Side-chain swaps in a minibinder against a cyanobacterial L,D-TPase domain protein

The target is an L,D-TPase catalytic domain-containing protein from Cyanobacteriota: MKWILAFVSVWVFFGETQAIAVPDWRSTAEITLSEPQTNEIRVVVRPKLRRVYLYEGKVIIASYAIAIGKPGWETPPGQYQIFSKEVNPVFKNFKTGKMIQPGPNNPLGVRWIGFWTDGKTQLGFHGTNEPELIGQAVSHGCIRMRNKDVVALFEKVSIGTPVIVE

The starting design is a helical minibinder of 71 residues: QAKEKILNYLLKRSKDEEEAERIYEFHKSNFERQYGKGYSDEEFKEWFFKQPYRMYKYFGYSEEEIEELLQ

This is the structural model for those sequences.
Amino acid sequence: MKWILAFVSVWVFFGETQAIAVPDWRSTAEITLSEPQTNEIRVVVRPKLRRVYLYEGKVIIASYAIAIGKPGWETPPGQYQIFSKEVNPVFKNFKTGKMIQPGPNNPLGVRWIGFWTDGKTQLGFHGTNEPELIGQAVSHGCIRMRNKDVVALFEKVSIGTPVIVE
Amino acid sequence: QAKEKILNYLLKRSKDEEEAERIYEFHKSNFERQYGKGYSDEEFKEWFFKQPYRMYKYFGYSEEEIEELLQ
Repeated sequence: MKWILAFVSVWVFFGETQAIAVPDWRSTAEITLSEPQTNEIRVVVRPKLRRVYLYEGKVIIASYAIAIGKPGWETPPGQYQIFSKEVNPVFKNFKTGKMIQPGPNNPLGVRWIGFWTDGKTQLGFHGTNEPELIGQAVSHGCIRMRNKDVVALFEKVSIGTPVIVE
Repeated sequence: QAKEKILNYLLKRSKDEEEAERIYEFHKSNFERQYGKGYSDEEFKEWFFKQPYRMYKYFGYSEEEIEELLQ
């Protein structure tokens, strides 16, 4: 009969573990809510697959091939949100200040969708003037898409749309 | 102060106070989506400044250029 009281001592740890673990921003492990909001649009980048997925709720409604950052130039994993969108962007080299107007020589192609900035430098999705490189790891951290695909993505996303990079 | 250091950094780059404030709130919103509320201002500042370092490294800036840009 005293045997069963050994069960009681096993549970002493719950008192000390009541504190909810604070997310560690360095490890990217996060305690997420169980479900995304119903019908919420979000963008999920899977660099290992060389693909981007457009979700509506739990459903993938589109998927596109992408070019990603070369080794050492990977887009940092994390959660972002779209803060800017541009049709026919001007390219600016931030080291040299050189500008390239919209057109066939512009490396951004026909659309820009920004999801990170520090006020000078940005990361985002963009088109390309080199569609043959799509599916390769060749960029410096931005996510390149075929022009037709970035136009399709641009039409389905808004400022504030979540972007998850895995 | 932690917030003022971030805003001065953003203002130096954007050259627009309203833009700097908007970018500050953008980063704060992103941090909170990943890690929740209940953080210190110092904790957020530490997280914030690691982002520009990684991004400049990805754009091919030298270590010395990055230090100058972040100071």

The site combines strands and loops. Binder helix 1 meets the target loop from Asp118 to Lys120, helix 2 crosses target strands bearing Gln79 to Phe83, Trp116 and Thr117, and helix 3 covers target Pro76, Trp116 and Leu123. All structures and binding effects here are computed rather than measured, and may be mistaken. Each mutant is made from the best design so far and compared with it.

The first mutant, K50A, leaves predicted binding essentially unchanged. Lys50, on binder helix 3, rests against target Trp25, whereas alanine only grazes that ring as the binder shifts. The contact appears to be dispensable, but removing it brings no gain, and the starting design stays.

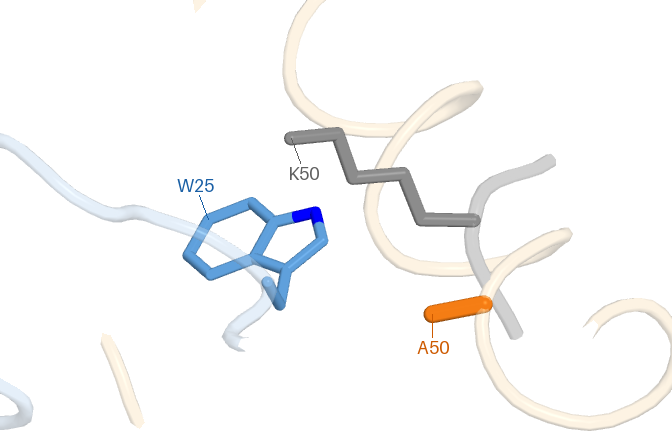
K50A beside target Trp25, with the old side chain in gray, the new one in orange and target residues in blue. Throughout, dashed lines are the polar contacts of just the one model drawn; the text counts only contacts that most of the models share.

K57Y is predicted to be deleterious. Lys57 on binder helix 3 has no lasting contact with the target, yet with tyrosine there the binder cannot be placed reliably. The contacts do not explain this result.

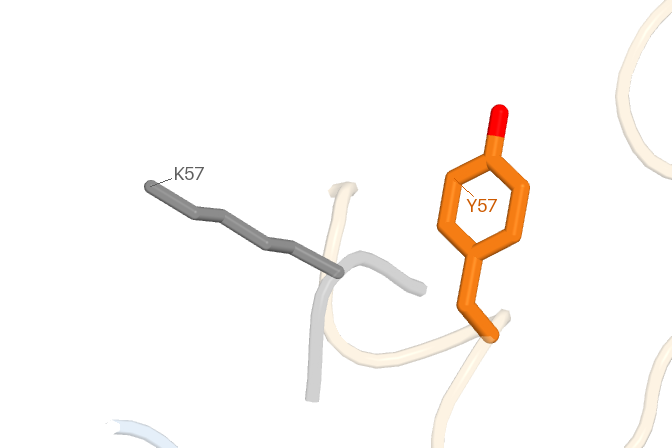
K57Y, with no target residue near enough to draw.

With F26N, predicted affinity rises. Phe26 on binder helix 2 lies against target Gln81 and Phe83, while the smaller asparagine only brushes these and Ile82. The binder shifts: its Arg22 and Asn30 gain hydrogen bonds to the backbone of target Phe83 and Gln81, respectively, and its Ser14 meets target Gly119. The bulky ring may have kept neighboring polar groups from reaching the strand. F26N is carried forward.

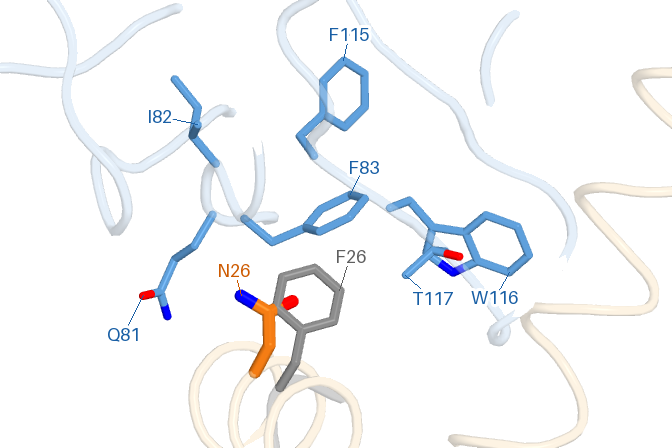
F26N among target Gln81, Ile82, Phe83 and Trp116.

Y9K+P52A reduces predicted binding. On binder helix 1, Tyr9 touches and hydrogen-bonds to target Asp118, which lysine hardly reaches despite its opposite charge. On helix 3, Pro52 contacts target Trp116, but alanine meets target Asp118 in a different binding arrangement. Since the swaps come together, neither can take the blame alone.

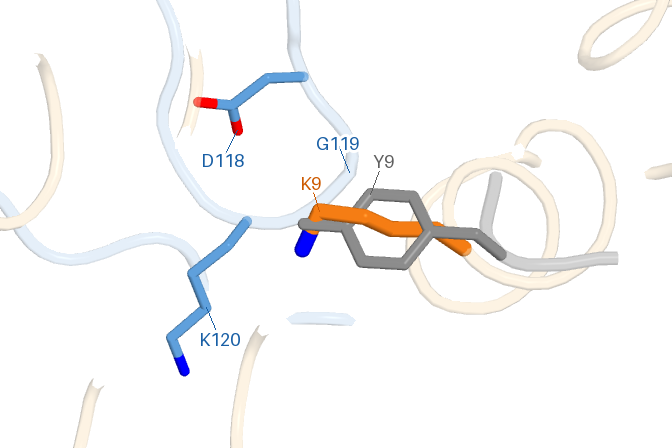
Y9K near target Asp118, Gly119 and Lys120.

F59Y is expected to hurt. Phe59 on binder helix 3 sits against target Thr121, whereas tyrosine lies against target Phe94 and Lys95, with the binder docked differently. The only added group is a hydroxyl, so the original spot may lack room or a polar partner for it.

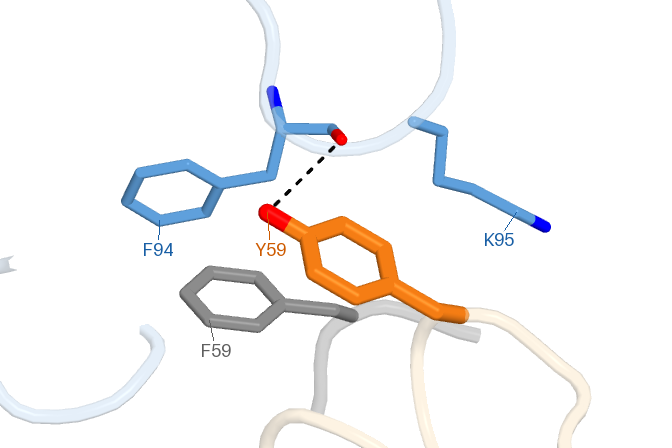
F59Y with target Phe94 and Lys95.

For E46F, predicted affinity falls sharply. Glu46 on binder helix 3 has no regular target partner, and phenylalanine merely skims target Gln18. As the binder shifts, its Ser14 leaves target Gly119, its Met55 leaves target Pro76, and its Arg22 loses the bond to the target Phe83 backbone. The cost seems to be paid at a distance from the swap.

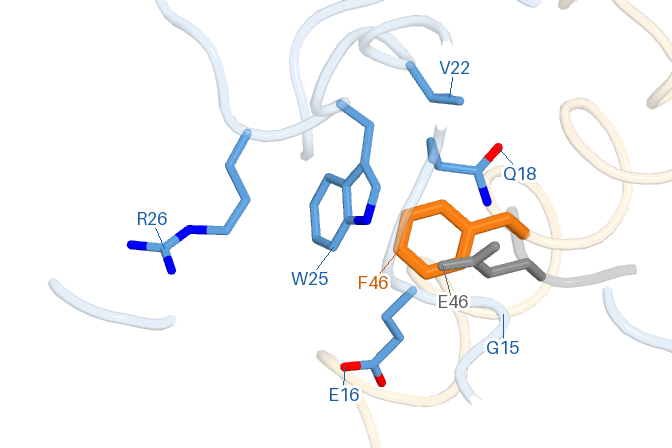
E46F near target Gln18, Val22 and Trp25.

E46K+M55P is predicted to be strongly deleterious. No dependable complex emerges from these two helix 3 swaps. Binder Met55 had nestled among target Pro76, Tyr80, Trp116 and Leu123, and proline both shortens that hydrophobic side chain and tends to break helices. This is a plausible cause, but the charge reversal at binder position 46 may also matter, given the result for E46F.

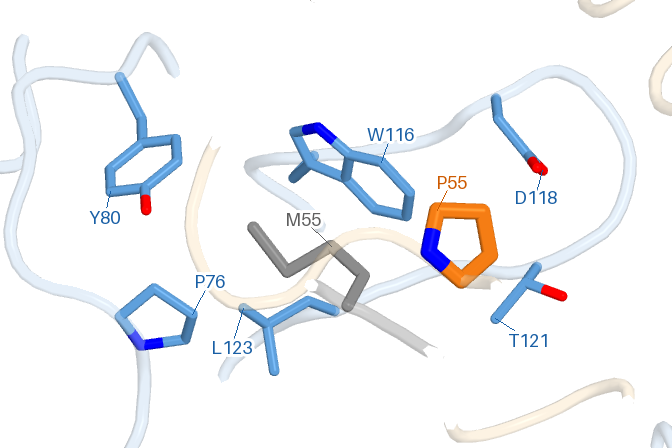
M55P overlaid on the earlier complex, with target Pro76, Tyr80, Trp116 and Leu123.

With L10N+Y56R, the modelled interface deteriorates badly. Binder Leu10 on helix 1 had leaned on target Asp118, while Tyr56 on helix 3 hydrogen-bonded to that aspartate and touched target Thr121. The mutant has no reliable placement. Arginine could in principle pair with aspartate, but changing both side chains probably spoils the fit around this loop.

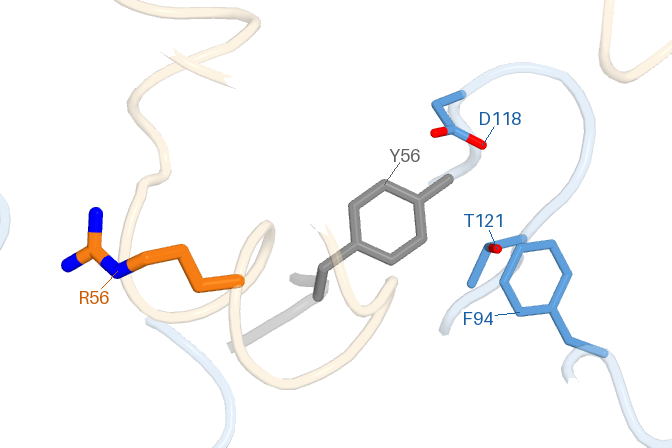
Y56R overlaid on the earlier complex, with target Phe94, Asp118 and Thr121.

R33Q lowers predicted affinity. Arg33 on binder helix 2 forms a salt bridge with target Glu40 and lies against target Pro162. The shorter, uncharged glutamine does neither and only grazes target Gln79 and Gln81. The binder shifts, losing other contacts that include a hydrogen bond from its Asn30 to target Gln81. Arginine's reach and charge may steady this end of the helix.

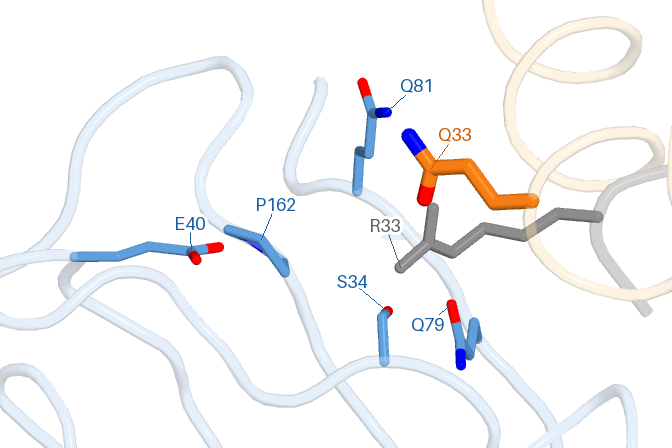
R33Q with target Glu40, Gln79, Gln81 and Pro162.

Y61L is predicted to be deleterious. Tyr61, in a binder loop, touches target Lys95, while leucine finds no lasting partner. The shifted binder gains contacts with target Gly72 and Pro76, but its Arg22, Ser29 and Asn30 lose hydrogen bonds to target Phe83 and Gln81. The new packing apparently does not make up for those bonds.

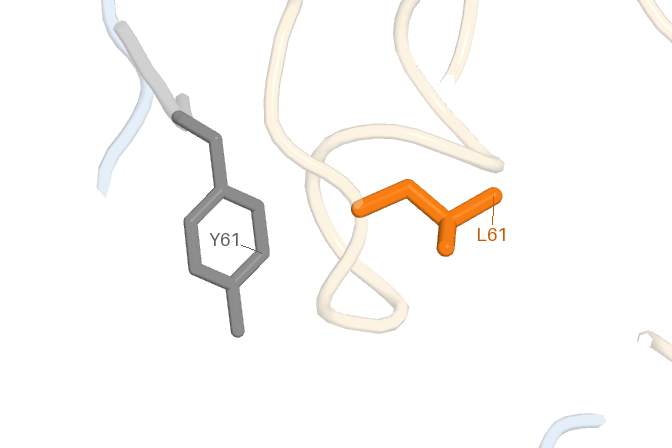
Y61L, with no target residue within drawing range.

Y9W improves predicted binding. Tryptophan on binder helix 1 still lies against target Asp118, though without tyrosine's hydrogen bond. After a shift, binder Tyr56 gains a hydrogen bond to target Thr121 and binder Tyr58 trades target Trp73 for Pro77, while some other contacts, such as binder Tyr61 with target Lys95, lapse. A broad ring may serve position 9 better than a hydroxyl does. Y9W joins F26N in the best design so far.

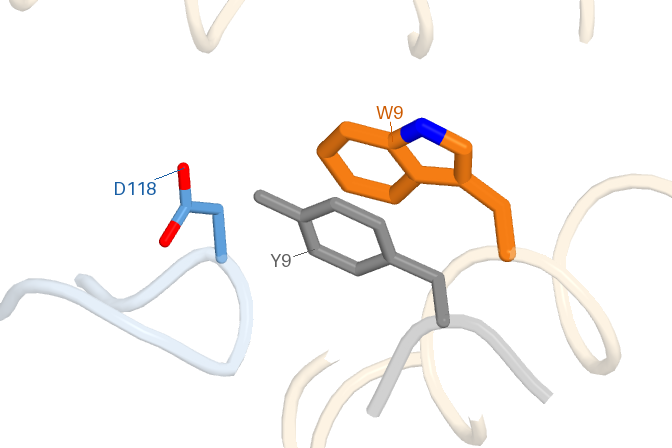
Y9W beside target Asp118.

With E19L, predicted affinity falls. Glu19 on binder helix 2 rests against target Phe83. Leucine would seem a natural partner for that ring, but the binder settles into a different arrangement in which it only brushes target Ile31 and Leu33. Local chemistry does not explain the move.

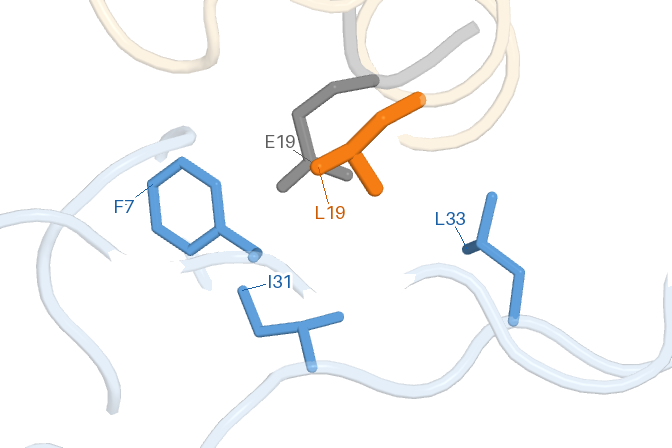
E19L near target Phe7, Ile31 and Leu33.

K5R is expected to hurt. Neither lysine nor arginine at this position on binder helix 1 keeps contact with the target, and the charge is preserved. The binder nevertheless docks differently, for reasons the contacts do not reveal.

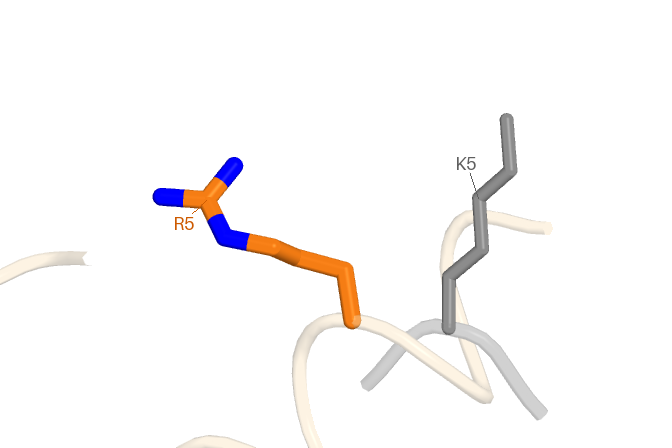
K5R, with no target residue close enough to show.

E19W greatly reduces predicted binding. The contact between binder Glu19 and target Phe83 gives way to tryptophan lying against target Trp25 and Thr117, in another binding arrangement. A large ring can find new partners, here apparently at the expense of the overall fit.

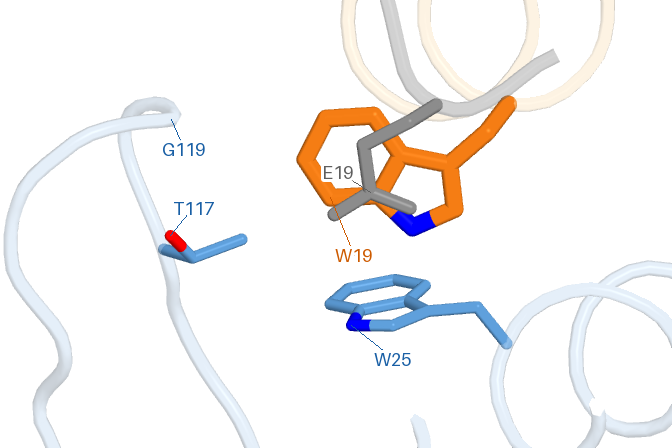
E19W with target Trp25, Thr117 and Gly119.

With E19M, the modelled interface deteriorates. Methionine does not keep glutamate's contact with target Phe83, and the shifted binder loses the hydrogen bonds from its Arg22 and Ser29 to the same target strand. Hydrophobicity at binder position 19 seems insufficient by itself to hold helix 2 in place.

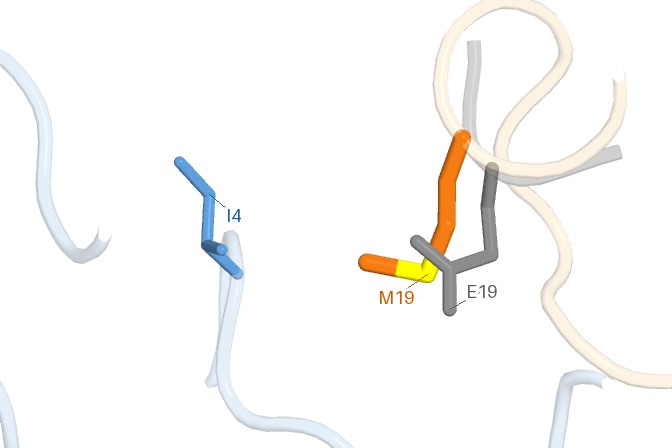
E19M near target Ile4.

F31G is predicted to be deleterious. Neither Phe31 on binder helix 2 nor its replacement has a regular target partner, yet the binder sits differently. Glycine favors helices poorly and removes a large side chain, so the cause may lie within the binder's own fold.

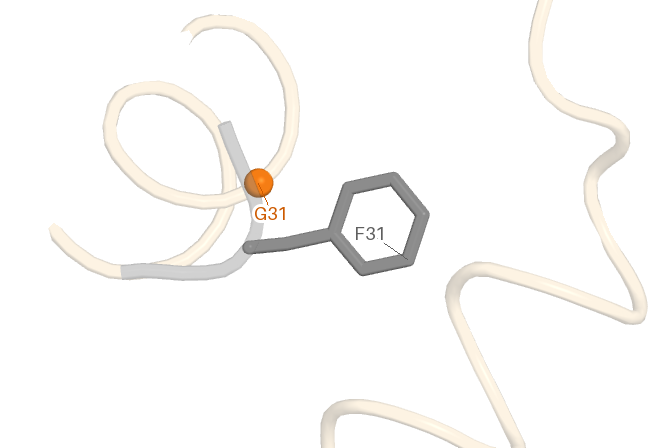
F31G, with no target residue near enough to appear.

For Y56N+L70Q, predicted affinity drops steeply. Binder Tyr56 had hydrogen-bonded to target Asp118 and Thr121, while Leu70 on helix 4 had no lasting target contact. The mutant's position on the target is uncertain. Asparagine is probably too short to replace tyrosine's bonds, although the effects of the two swaps cannot be separated.

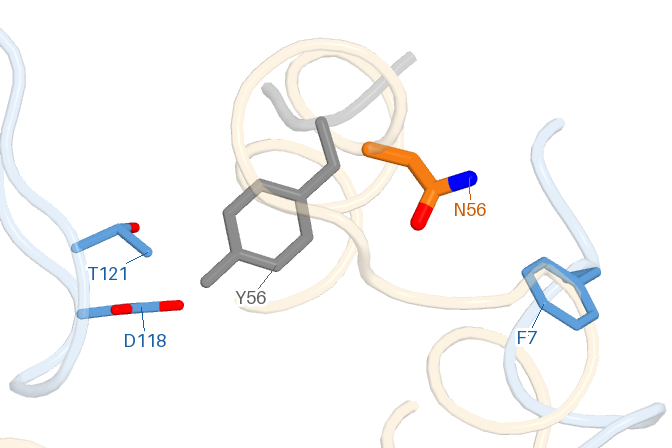
Y56N overlaid on the earlier complex, with target Phe7, Asp118 and Thr121.

E19L+P52L is predicted to be strongly beneficial. Binder Leu19 takes over glutamate's contact with target Phe83, and on helix 3, Leu52 lies against target Trp116, whereas proline had been touching target Asp118. In the shifted complex, binder Asn30 moves its backbone hydrogen bond from target Gln81 to Gln79, and binder Arg33 gains one to target Tyr80, while some contacts with target Asp118 are lost.

Since E19L alone reduces predicted binding in the same design, adding P52L makes the difference, perhaps by regularizing helix 3 and covering the target tryptophan. P52L is not tried alone, so whether it needs Leu19 is unknown. Both swaps are carried forward.

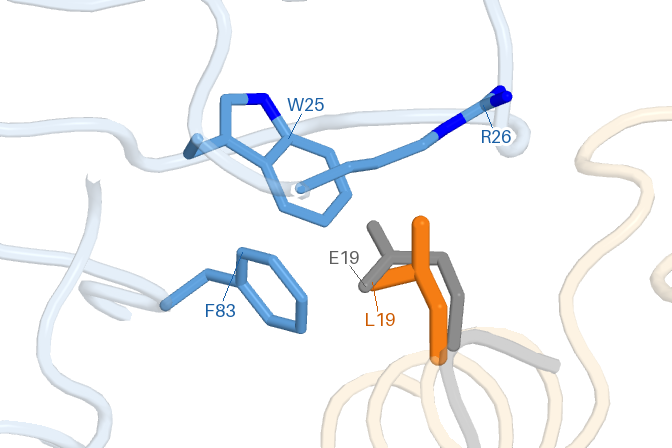
E19L with target Trp25, Arg26 and Phe83.

R13Y is expected to hurt considerably. Arg13 on binder helix 1 stretches along target Asp118, Gly119 and Lys120 and forms a salt bridge with the aspartate. With tyrosine, no trustworthy arrangement is found. The salt bridge and flexible reach probably outweigh any repulsion from target Lys120, and arginine stays.

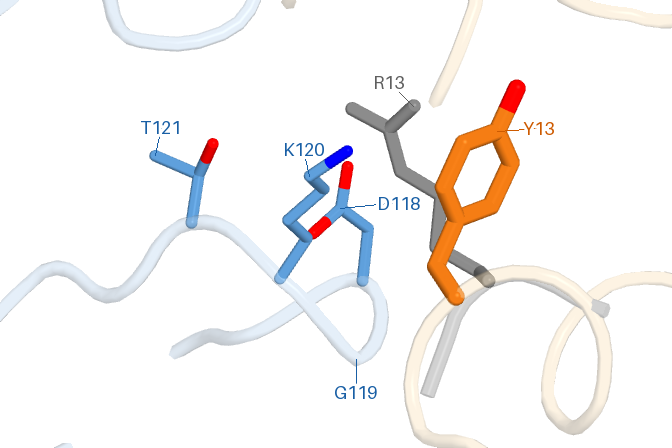
R13Y overlaid on the earlier complex, with target Asp118, Gly119, Lys120 and Thr121.

The best design overall is Y9W+E19L+F26N+P52L, with a confidently modelled interface and predicted binding much improved over the start: QAKEKILNWLLKRSKDEELAERIYENHKSNFERQYGKGYSDEEFKEWFFKQLYRMYKYFGYSEEEIEELLQ

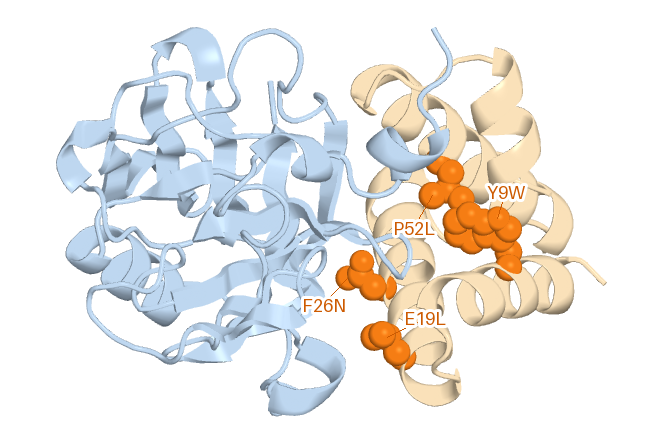
The final complex, with the target in pale blue, the binder in pale orange and the side chains that differ from the start as orange spheres.

The predictions favor a binder that engages three neighboring parts of this target. Around target Asp118, they favor arginine at binder position 13 for a salt bridge and tryptophan at 9 for broad packing. Tyrosine at 56 supplies a hydrogen bond, though the evidence for keeping it comes only from paired swaps. Along the target strand from Gln79 to Phe83, they favor the small, polar asparagine over phenylalanine at binder position 26, with hydrogen bonds from binder Ser29, Asn30 and the long Arg33. Over the hydrophobic patch around target Pro76 and Trp116, they favor nonpolar and aromatic side chains, supplied by binder Leu52, Met55, Tyr58 and Phe59. Binder Leu19, against target Phe83, is favored only in the company of Leu52.

The predictions argue against removing the binder's arginines at 13 and 33, adding a hydroxyl at 59, or making 19 hydrophobic on its own, and they suggest caution with glycine or proline inside the helices. Binder positions with no lasting target contact, such as 5, 31, 46 and 57, also need care, since swaps there can unsettle the modelled complex as a whole.